Side-chain replacements in a minibinder against a RelE/ParE family toxin

The target is a type II toxin-antitoxin system RelE/ParE family toxin from Myxococcota.

Target sequence: MKTIEFAPAARAELDAAADRYEMERPGRGARFYAAVERTVKMIVQFPAVGPLFPGIRADLGVRRRIVRGFPFVVGYRVIAETIRIEAVAHMHRRPGYWRSRVR

Starting binder sequence: EETIDLEHFAFEAFARAFKLFISAIRSGTLTKSERKRYMSEFKSAARKLMRRAFNGDDDDDEERRKYLAKILRELREL

A model of the two together, with the target as the first chain:
Amino acid sequence: MKTIEFAPAARAELDAAADRYEMERPGRGARFYAAVERTVKMIVQFPAVGPLFPGIRADLGVRRRIVRGFPFVVGYRVIAETIRIEAVAHMHRRPGYWRSRVR
Amino acid sequence: EETIDLEHFAFEAFARAFKLFISAIRSGTLTKSERKRYMSEFKSAARKLMRRAFNGDDDDDEERRKYLAKILRELREL
């Protein structure tokens, strides 16, 4: 079974978005955590199915999956037996803001 | 090491989501229907984690099972 590693900035993005959703409507942050968990589960099961992340060099192998029910994507890549989560990013943000995480 | 397996991630996501849910209940901002629905969802998620994720005999798995059992008990009392 593949292991998961969150880049520290990606973990911070996850927690901040969940907190923001919870401030907007109680219970929504909890739903966001659950949706991200389902997305990560799908990534572990089918790591090659997510399309390459637009705006990131293709040879870095960074892929994305949409977080269903929320305007977020999970940016990830496969490094050996690890799924590294590089970003939990709002769809309207350019990928360039986190590009340095994947050199 | 910074790596975790999927089961550990699922447990941590559940725990953080539950903390947010309890805060929402205590603040009194959820409708009765929302509270009932979320309680059902958390009970289901906790039971699923207990059945699938933490059936080993090491101390970490036992501790996580005890936490999930505590959560199920707390949900009955809300």
């Amino acid at each position: 079974m593949k292991t998961i590693e969150f880049a520290p900035a990606a973990r911070a993005e996850l927690d901040a978005a969940a907190d923001r959703y919870e401030m907007e409507r109680p219970g929504r942050g909890a739903r966001f955590y659950a949706a991200v968990e389902r997305t990560v589960k799908m990534i572990v099961q089918f790591p090659a199915v997510g399309p390459l992340f637009p705006g990131i060099r293709a040879d870095l192998g960074v892929r994305r999956r949409i977080v269903r029910g929320f305007p977020f994507v999970v940016g990830y890549r496969v490094i050996a037996e690890t799924i590294r989560i590089e970003a939990v990013a709002h769809m309207h943000r350019r990928p360039g803001y986190w590009r340095s995480r994947v050199r | 090491e910074e790596t975790i397996d999927l089961e550990h991630f699922a447990f941590e996501a559940f725990a953080r989501a539950f903390k947010l849910f309890i805060s929402a209940i205590r603040s009194g901002t959820l409708t009765k229907s929302e509270r009932k629905r979320y309680m059902s969802e958390f009970k289901s998620a906790a039971r699923k984690l207990m059945r699938r994720a933490f059936n080993g005999d090491d101390d970490d798995d036992e501790e996580r099972r005890k936490y999930l059992a505590k959560i199920l008990r707390e949900l009955r009392e809300l």

Nothing here was tested at the bench, so every structure and every effect on binding is a model's prediction.

The first variant makes the binder replacement Ala13→Arg, and predicted affinity decreases sharply. Ala13, in the binder's first helix, rests against target Glu37. Arginine might seem a natural partner for that glutamate, but the variant cannot be placed reliably on the target. A long, charged side chain may be hard to accommodate here. The starting design remains the parent sequence.

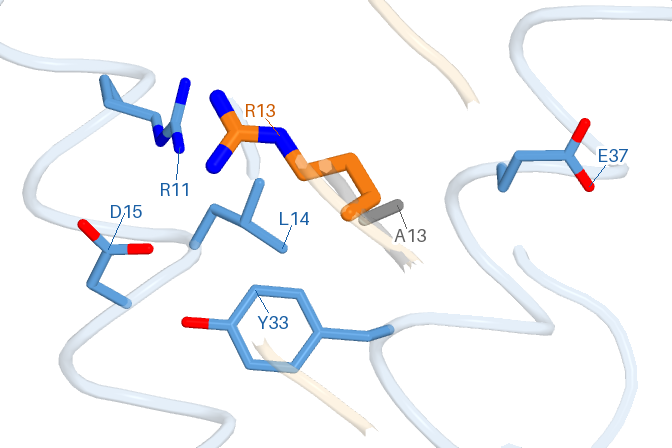
Ala13→Arg laid onto the earlier pose near target Tyr33 and Glu37, with the old side chain gray, the new one orange and target residues blue. Only one of the repeated predictions is pictured each time, with dashes for its possible hydrogen bonds; the text follows the consensus of the predictions, so the two can differ.

Ile4→Asn with Phe9→Tyr is predicted to diminish binding greatly and is discarded. Binder Ile4 lies against the target's own Ile4, their backbones hydrogen bonded, while binder Phe9 contacts target Ile4, Phe6, Glu37 and Val40. The variant has no dependable binding mode. Both replacements bring polar groups to a largely hydrophobic patch, so either could be responsible.

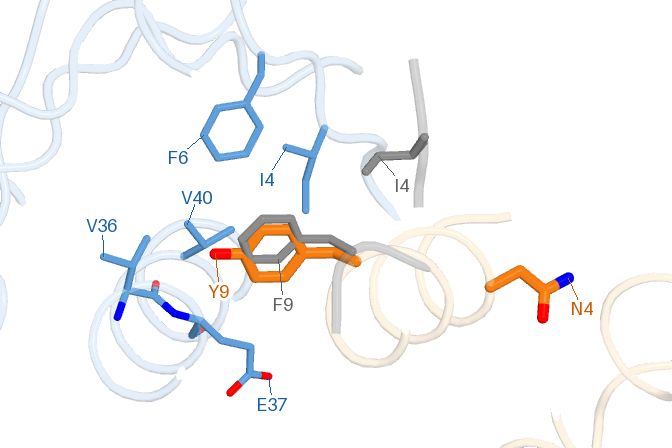
Ile4→Asn and Phe9→Tyr laid onto the earlier pose, with target Ile4, Phe6 and Val40.

Combining Glu12→Gly and Arg16→Tyr gives a variant far inferior by the score. In the parent sequence, binder Glu12 forms a salt bridge with target Arg11, and binder Arg16 forms one with target Asp15 while leaning on Tyr33. Neither bridge is now possible, glycine may loosen the helix, and the predicted complex becomes uncertain. Both replacements are dropped.

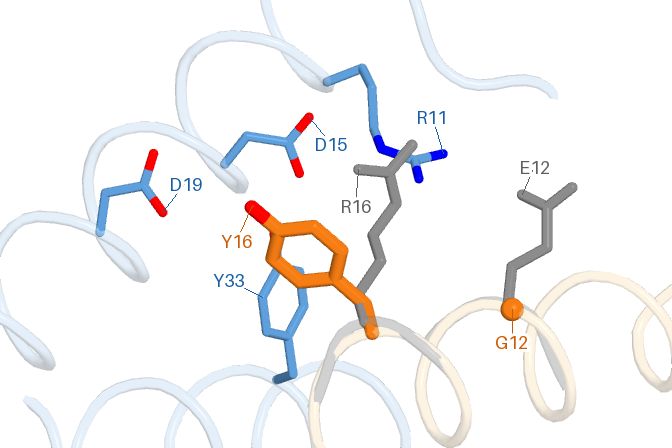
Glu12→Gly and Arg16→Tyr laid onto the earlier pose, with target Arg11, Asp15 and Tyr33.

With Leu6→Lys and Phe9→Lys, predicted affinity decreases steeply, so the parent sequence stands. Binder Leu6 sits against target Ile4, Lys41 and Val44, adjoining the surface under binder Phe9. No convincing complex emerges with the lysines, probably because their charges would lose water on a nonpolar surface, close to the target's own Lys41.

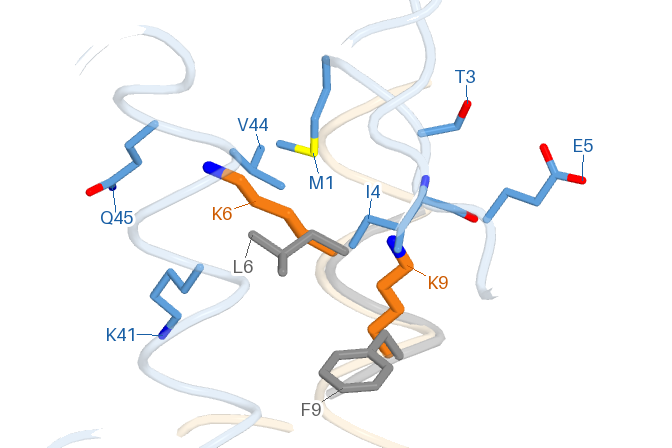
Leu6→Lys and Phe9→Lys laid onto the earlier pose, with target Ile4, Lys41 and Val44.

The pair Glu1→Ser and Asp5→Thr is predicted to boost binding and gives a new parent sequence. Both lie in the binder's N-terminal loop. Glu1 has no stable partner, whereas Ser1 brushes target Glu5, Phe6 and Pro8. Thr5 grazes target Thr3 and Ile4, as the aspartate does, and also Lys2. Such light contacts explain little, though less negative charge near target Glu5 may help.

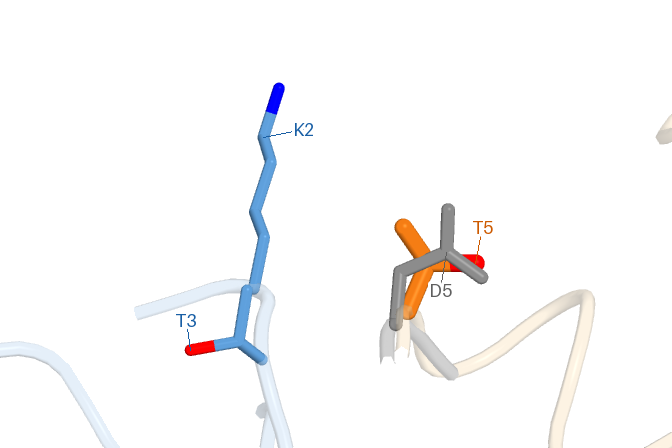
Asp5→Thr beside target Lys2 and Thr3.

Ala17→Leu is inferior by the score and is not kept. The alanine, in the first helix, meets target Ala30. Leucine also reaches target Glu22 and Tyr33, but the binder shifts. It gains contacts with target Pro8 and Leu14, while binder Leu6 loses target Val44 and binder Phe9 loses target Ile4 and Val40. Extra bulk seems to lever the helix away from that hydrophobic patch.

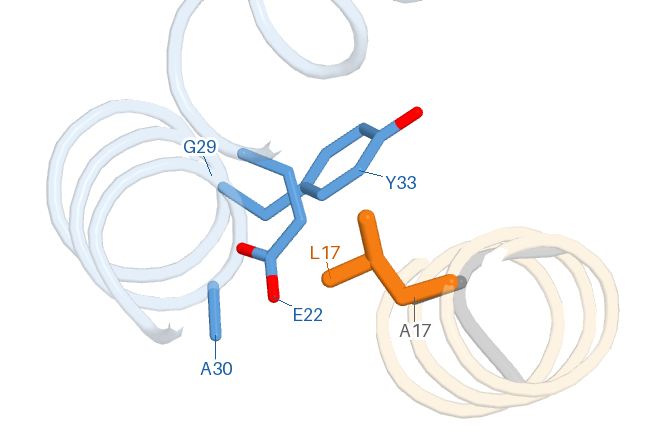
Ala17→Leu with the old binder laid onto the new pose, near target Glu22, Ala30 and Tyr33.

For Ala15→Val, predicted affinity increases, and the valine joins the parent sequence. Neither side chain at this first-helix position makes lasting contact with the target, so the interface does not explain the gain. Better packing within the binder is one possibility.

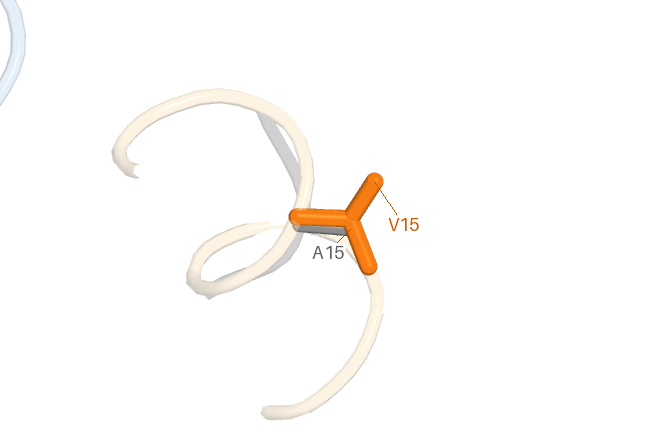
Ala15→Val, with no target residue close enough to be drawn.

Ala17→Trp together with Glu34→Gln is predicted to diminish binding severely, and neither is retained. Binder Glu34, in the second helix, only skims target Arg25 in the parent sequence, while binder Ala17 fits against target Ala30. The variant finds no well-defined position. Given the result with leucine, crowding by tryptophan is the likelier cause, although the lost charge may contribute.

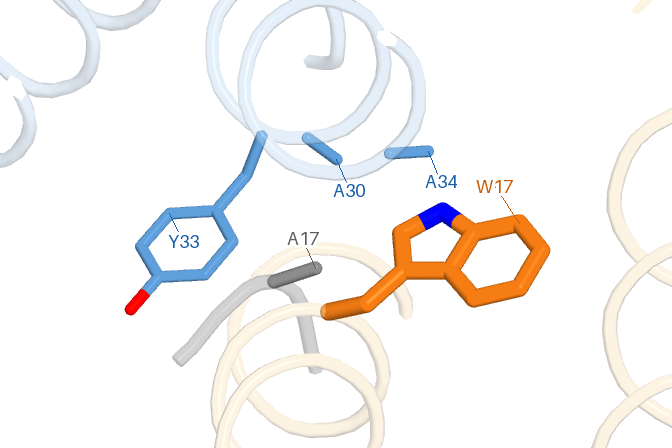
Ala17→Trp facing target Ala30, Tyr33 and Ala34.

A variant carrying Ser1→Lys and Ala17→Tyr is far inferior by the score and is set aside. It gives up the serine that brushes target Glu5, Phe6 and Pro8, puts another large ring opposite target Ala30, and yields no trustworthy complex. The lysine's share is unknown, but the result again suggests little room at binder position 17.

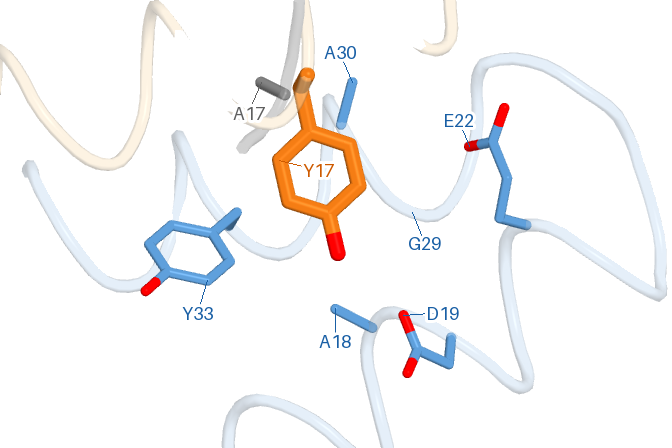
Ala17→Tyr among target Glu22, Gly29, Ala30 and Tyr33.

Thr3→Pro leaves predicted affinity essentially unchanged, so threonine stays. Either residue in this binder loop rests on Glu5 of the target's first strand. Binder Ser1 gains a hydrogen bond to the backbone of target Phe6, without evident benefit. The loop apparently tolerates proline's restricted backbone here.

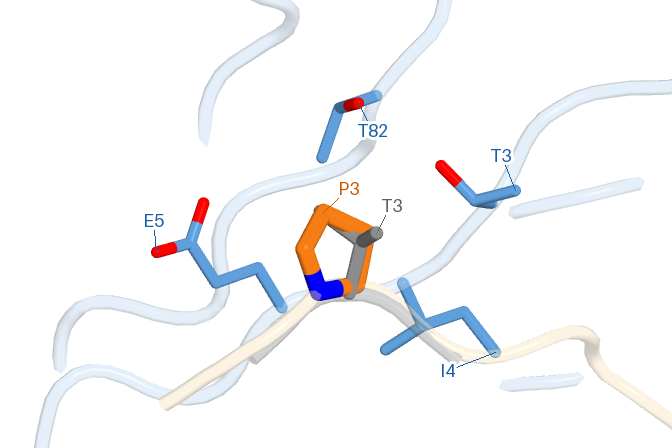
Thr3→Pro beside target Thr3, Ile4 and Glu5.

Arg16→Lys with Ala69→Arg is superior by the score, and both are carried forward. Like the arginine, binder Lys16 bridges to target Asp15, lies against Tyr33 and sits near the like charge of Arg11. Position 69, in the binder's third helix, has no regular target partner before or after. With the contacts unchanged, the gain is unexplained and cannot be assigned to either replacement.

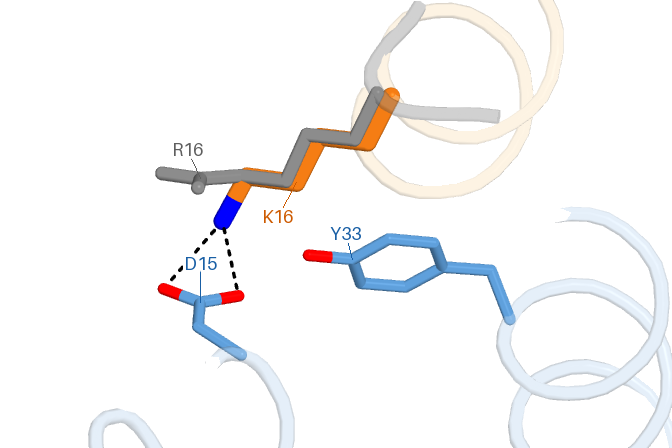
Arg16→Lys next to target Asp15 and Tyr33.

Predicted affinity holds about level with Ser1→Ala and Ala13→Ser, which are not adopted. In the current parent sequence, binder Ser1 hydrogen bonds to target Glu5 and contacts Pro8. Alanine keeps only a simple contact with Glu5, while binder Ser13 meets target Glu37 just as Ala13 does. The terminal hydrogen bond looks dispensable, unless the two effects cancel.

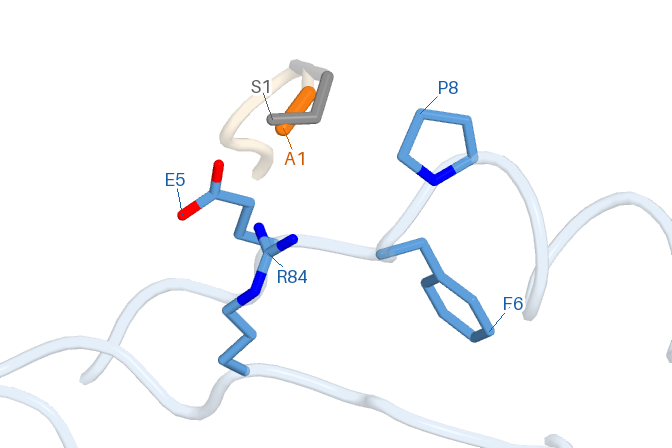
Ser1→Ala near target Glu5, Phe6 and Pro8.

Under Phe9→Leu and Glu63→Arg, predicted affinity decreases drastically, and the parent sequence is retained. Binder Phe9 spans target Phe6, Leu14, Glu37 and Val40, whereas binder Glu63 is a third-helix residue with no persistent target contact. The variant's placement is unreliable. Leucine may be too small to fill the ring's space, though the charge reversal could also disturb the binder.

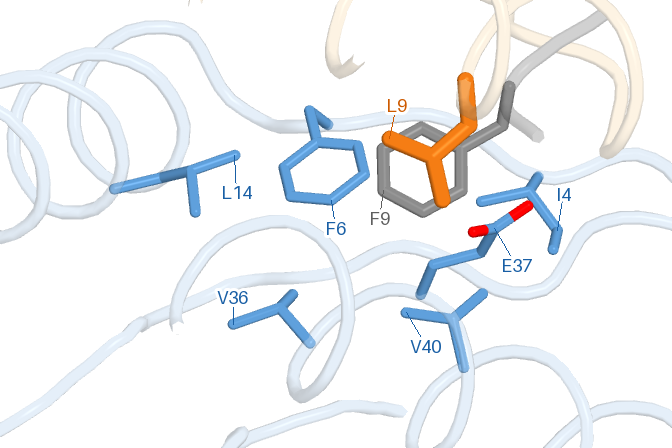
Phe9→Leu among target Phe6, Leu14, Glu37 and Val40.

Glu2→Gln with Lys16→Ser scores about the same as the parent sequence, which stays in place. Binder Gln2 still skims target Ile4 and Glu5, but no longer Phe6 or Arg11. Binder Ser16 keeps the contact with target Tyr33, losing both the salt bridge to Asp15 and the proximity to Arg11. The lost attraction and the relieved repulsion may roughly balance.

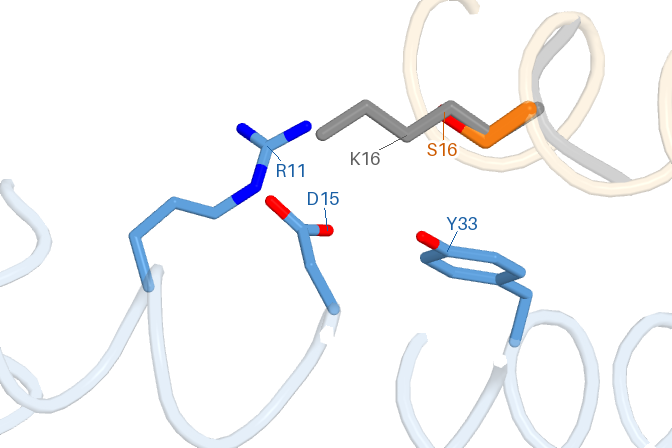
Lys16→Ser near target Arg11, Asp15 and Tyr33.

Glu2→Ser plus Ala13→Gly is predicted to diminish binding strongly and is rejected. Binder Ser2 makes the same faint contacts as the glutamine just tried, but binder Gly13 loses target Glu37 and merely grazes Tyr33. Binder Ser1 also lets go of target Glu5. Glycine is the stronger suspect, since it removes a packing side chain and tends to destabilize helices.

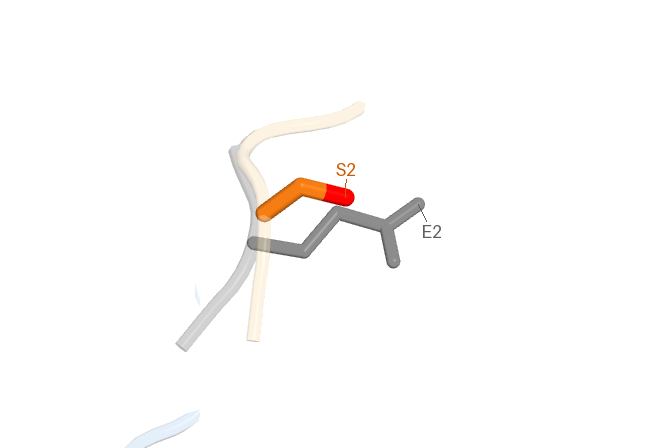
Glu2→Ser, with no target residue near enough to appear.

The variant with Leu6→Gln and Ala10→His is much inferior by the score and goes no further. Binder Gln6 keeps target Ile4 and Val44 and makes a backbone hydrogen bond with Lys2, but loses the leucine's contacts with Val40 and Lys41. Binder His10 adds a hydrogen bond to target Glu37, which the alanine simply touches, and reaches Lys41. These polar gains may not repay the lost hydrophobic packing, or histidine may crowd the interface.

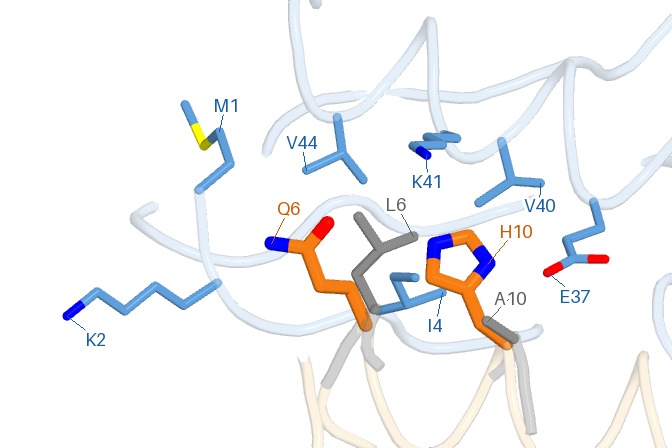
Leu6→Gln and Ala10→His with target Lys2, Ile4, Glu37, Val40, Lys41 and Val44.

When Ala13→Leu accompanies Leu20→Phe, predicted affinity increases, and this variant becomes the parent sequence. Binder Leu13 keeps target Glu37 and adds Tyr33. Binder Phe20 retains target Glu22, Gly29 and Tyr33, exchanging Ala30 for Ala18 and Asp19. Elsewhere, binder Leu6, Phe9 and Tyr38 lose target Val44, Glu37 and Arg31, respectively. Fuller nonpolar packing around target Tyr33 plausibly outweighs those losses, though neither replacement is tested alone. Position 13 evidently can accept some bulk, so arginine's problem was probably its charge or length.

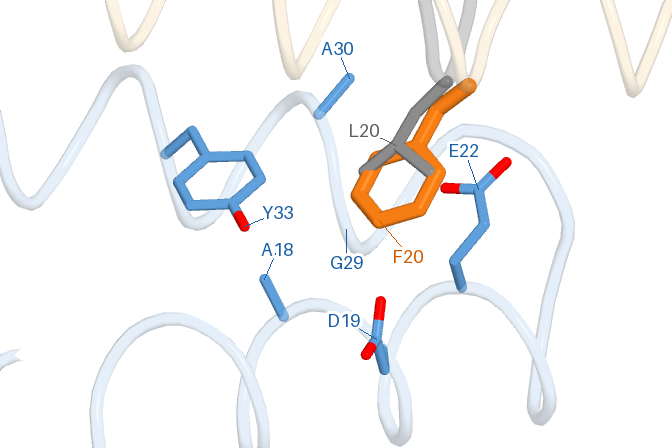
Leu20→Phe among target Ala18, Asp19, Glu22, Gly29 and Tyr33.

With Phe9→Gly and Glu12→Lys, predicted affinity decreases dramatically, and the parent sequence holds. Glycine removes the binder ring that covers target Ile4, Phe6, Leu14 and Val40, while lysine puts a positive charge where binder Glu12 pairs with target Arg11. No credible complex is found, and either the cavity or the repulsion could account for that.

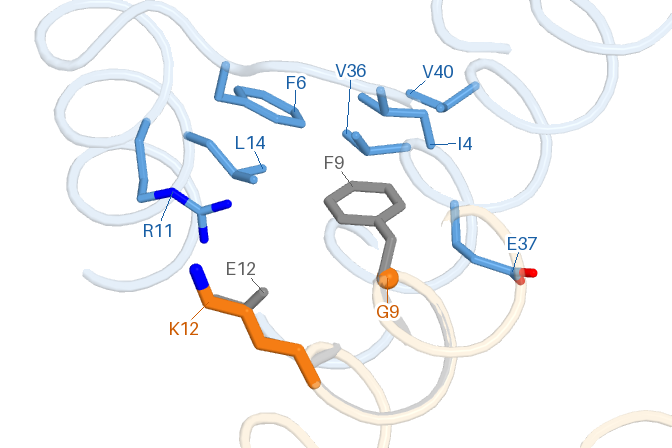
Phe9→Gly and Glu12→Lys laid onto the earlier pose, with target Ile4, Phe6, Arg11, Leu14 and Val40.

Leu30→Tyr with Glu34→Trp makes no appreciable difference to predicted affinity and is not taken up. Binder Leu30, in the loop before the second helix, rests on target Pro26, a contact tyrosine does not maintain. Binder Trp34 trades the glutamate's salt bridge with target Arg25 for contact with Gly27, whose backbone gains a hydrogen bond from binder Tyr38. Gains and losses along this target loop appear to even out.

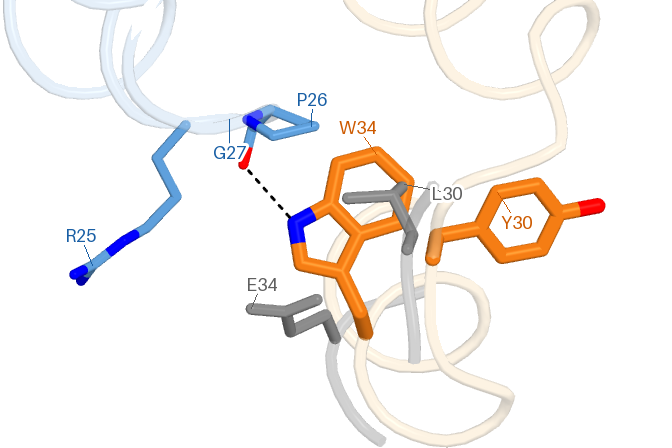
Leu30→Tyr and Glu34→Trp beside target Arg25, Pro26 and Gly27.

The best design overall carries Glu1→Ser, Asp5→Thr, Ala13→Leu, Ala15→Val, Arg16→Lys, Leu20→Phe and Ala69→Arg. It is far superior to the starting design by the score, and its interface is predicted with confidence.

Final binder sequence: SETITLEHFAFELFVKAFKFFISAIRSGTLTKSERKRYMSEFKSAARKLMRRAFNGDDDDDEERRKYLRKILRELREL

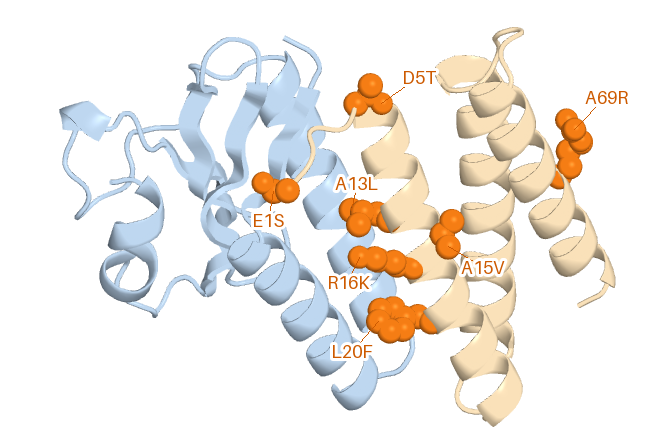
The whole final complex, with the target pale blue, the binder pale orange and the side chains that differ from the start as orange spheres.

The predictions favor a binder whose first helix carries the interface, with Leu6 and Phe9 covering the hydrophobic patch around target Ile4, Phe6, Leu14 and Val40, and Ile4 pairing with the target's first strand. Every variant that alters these residues fares much worse, though each also carries a second replacement. Further along, the preferred pattern is a small residue at binder position 17, opposite target Ala30, between the larger nonpolar Leu13 and Phe20 around target Tyr33. An acidic residue at binder position 12, facing target Arg11, and alanine at position 10 also seem worth keeping, while positions 1 to 3, 16, 30 and 34 allow some variety. The predictions argue against polar or charged side chains on the hydrophobic patch, bulk at position 17, arginine at position 13 and glycine along the binding face of the helix.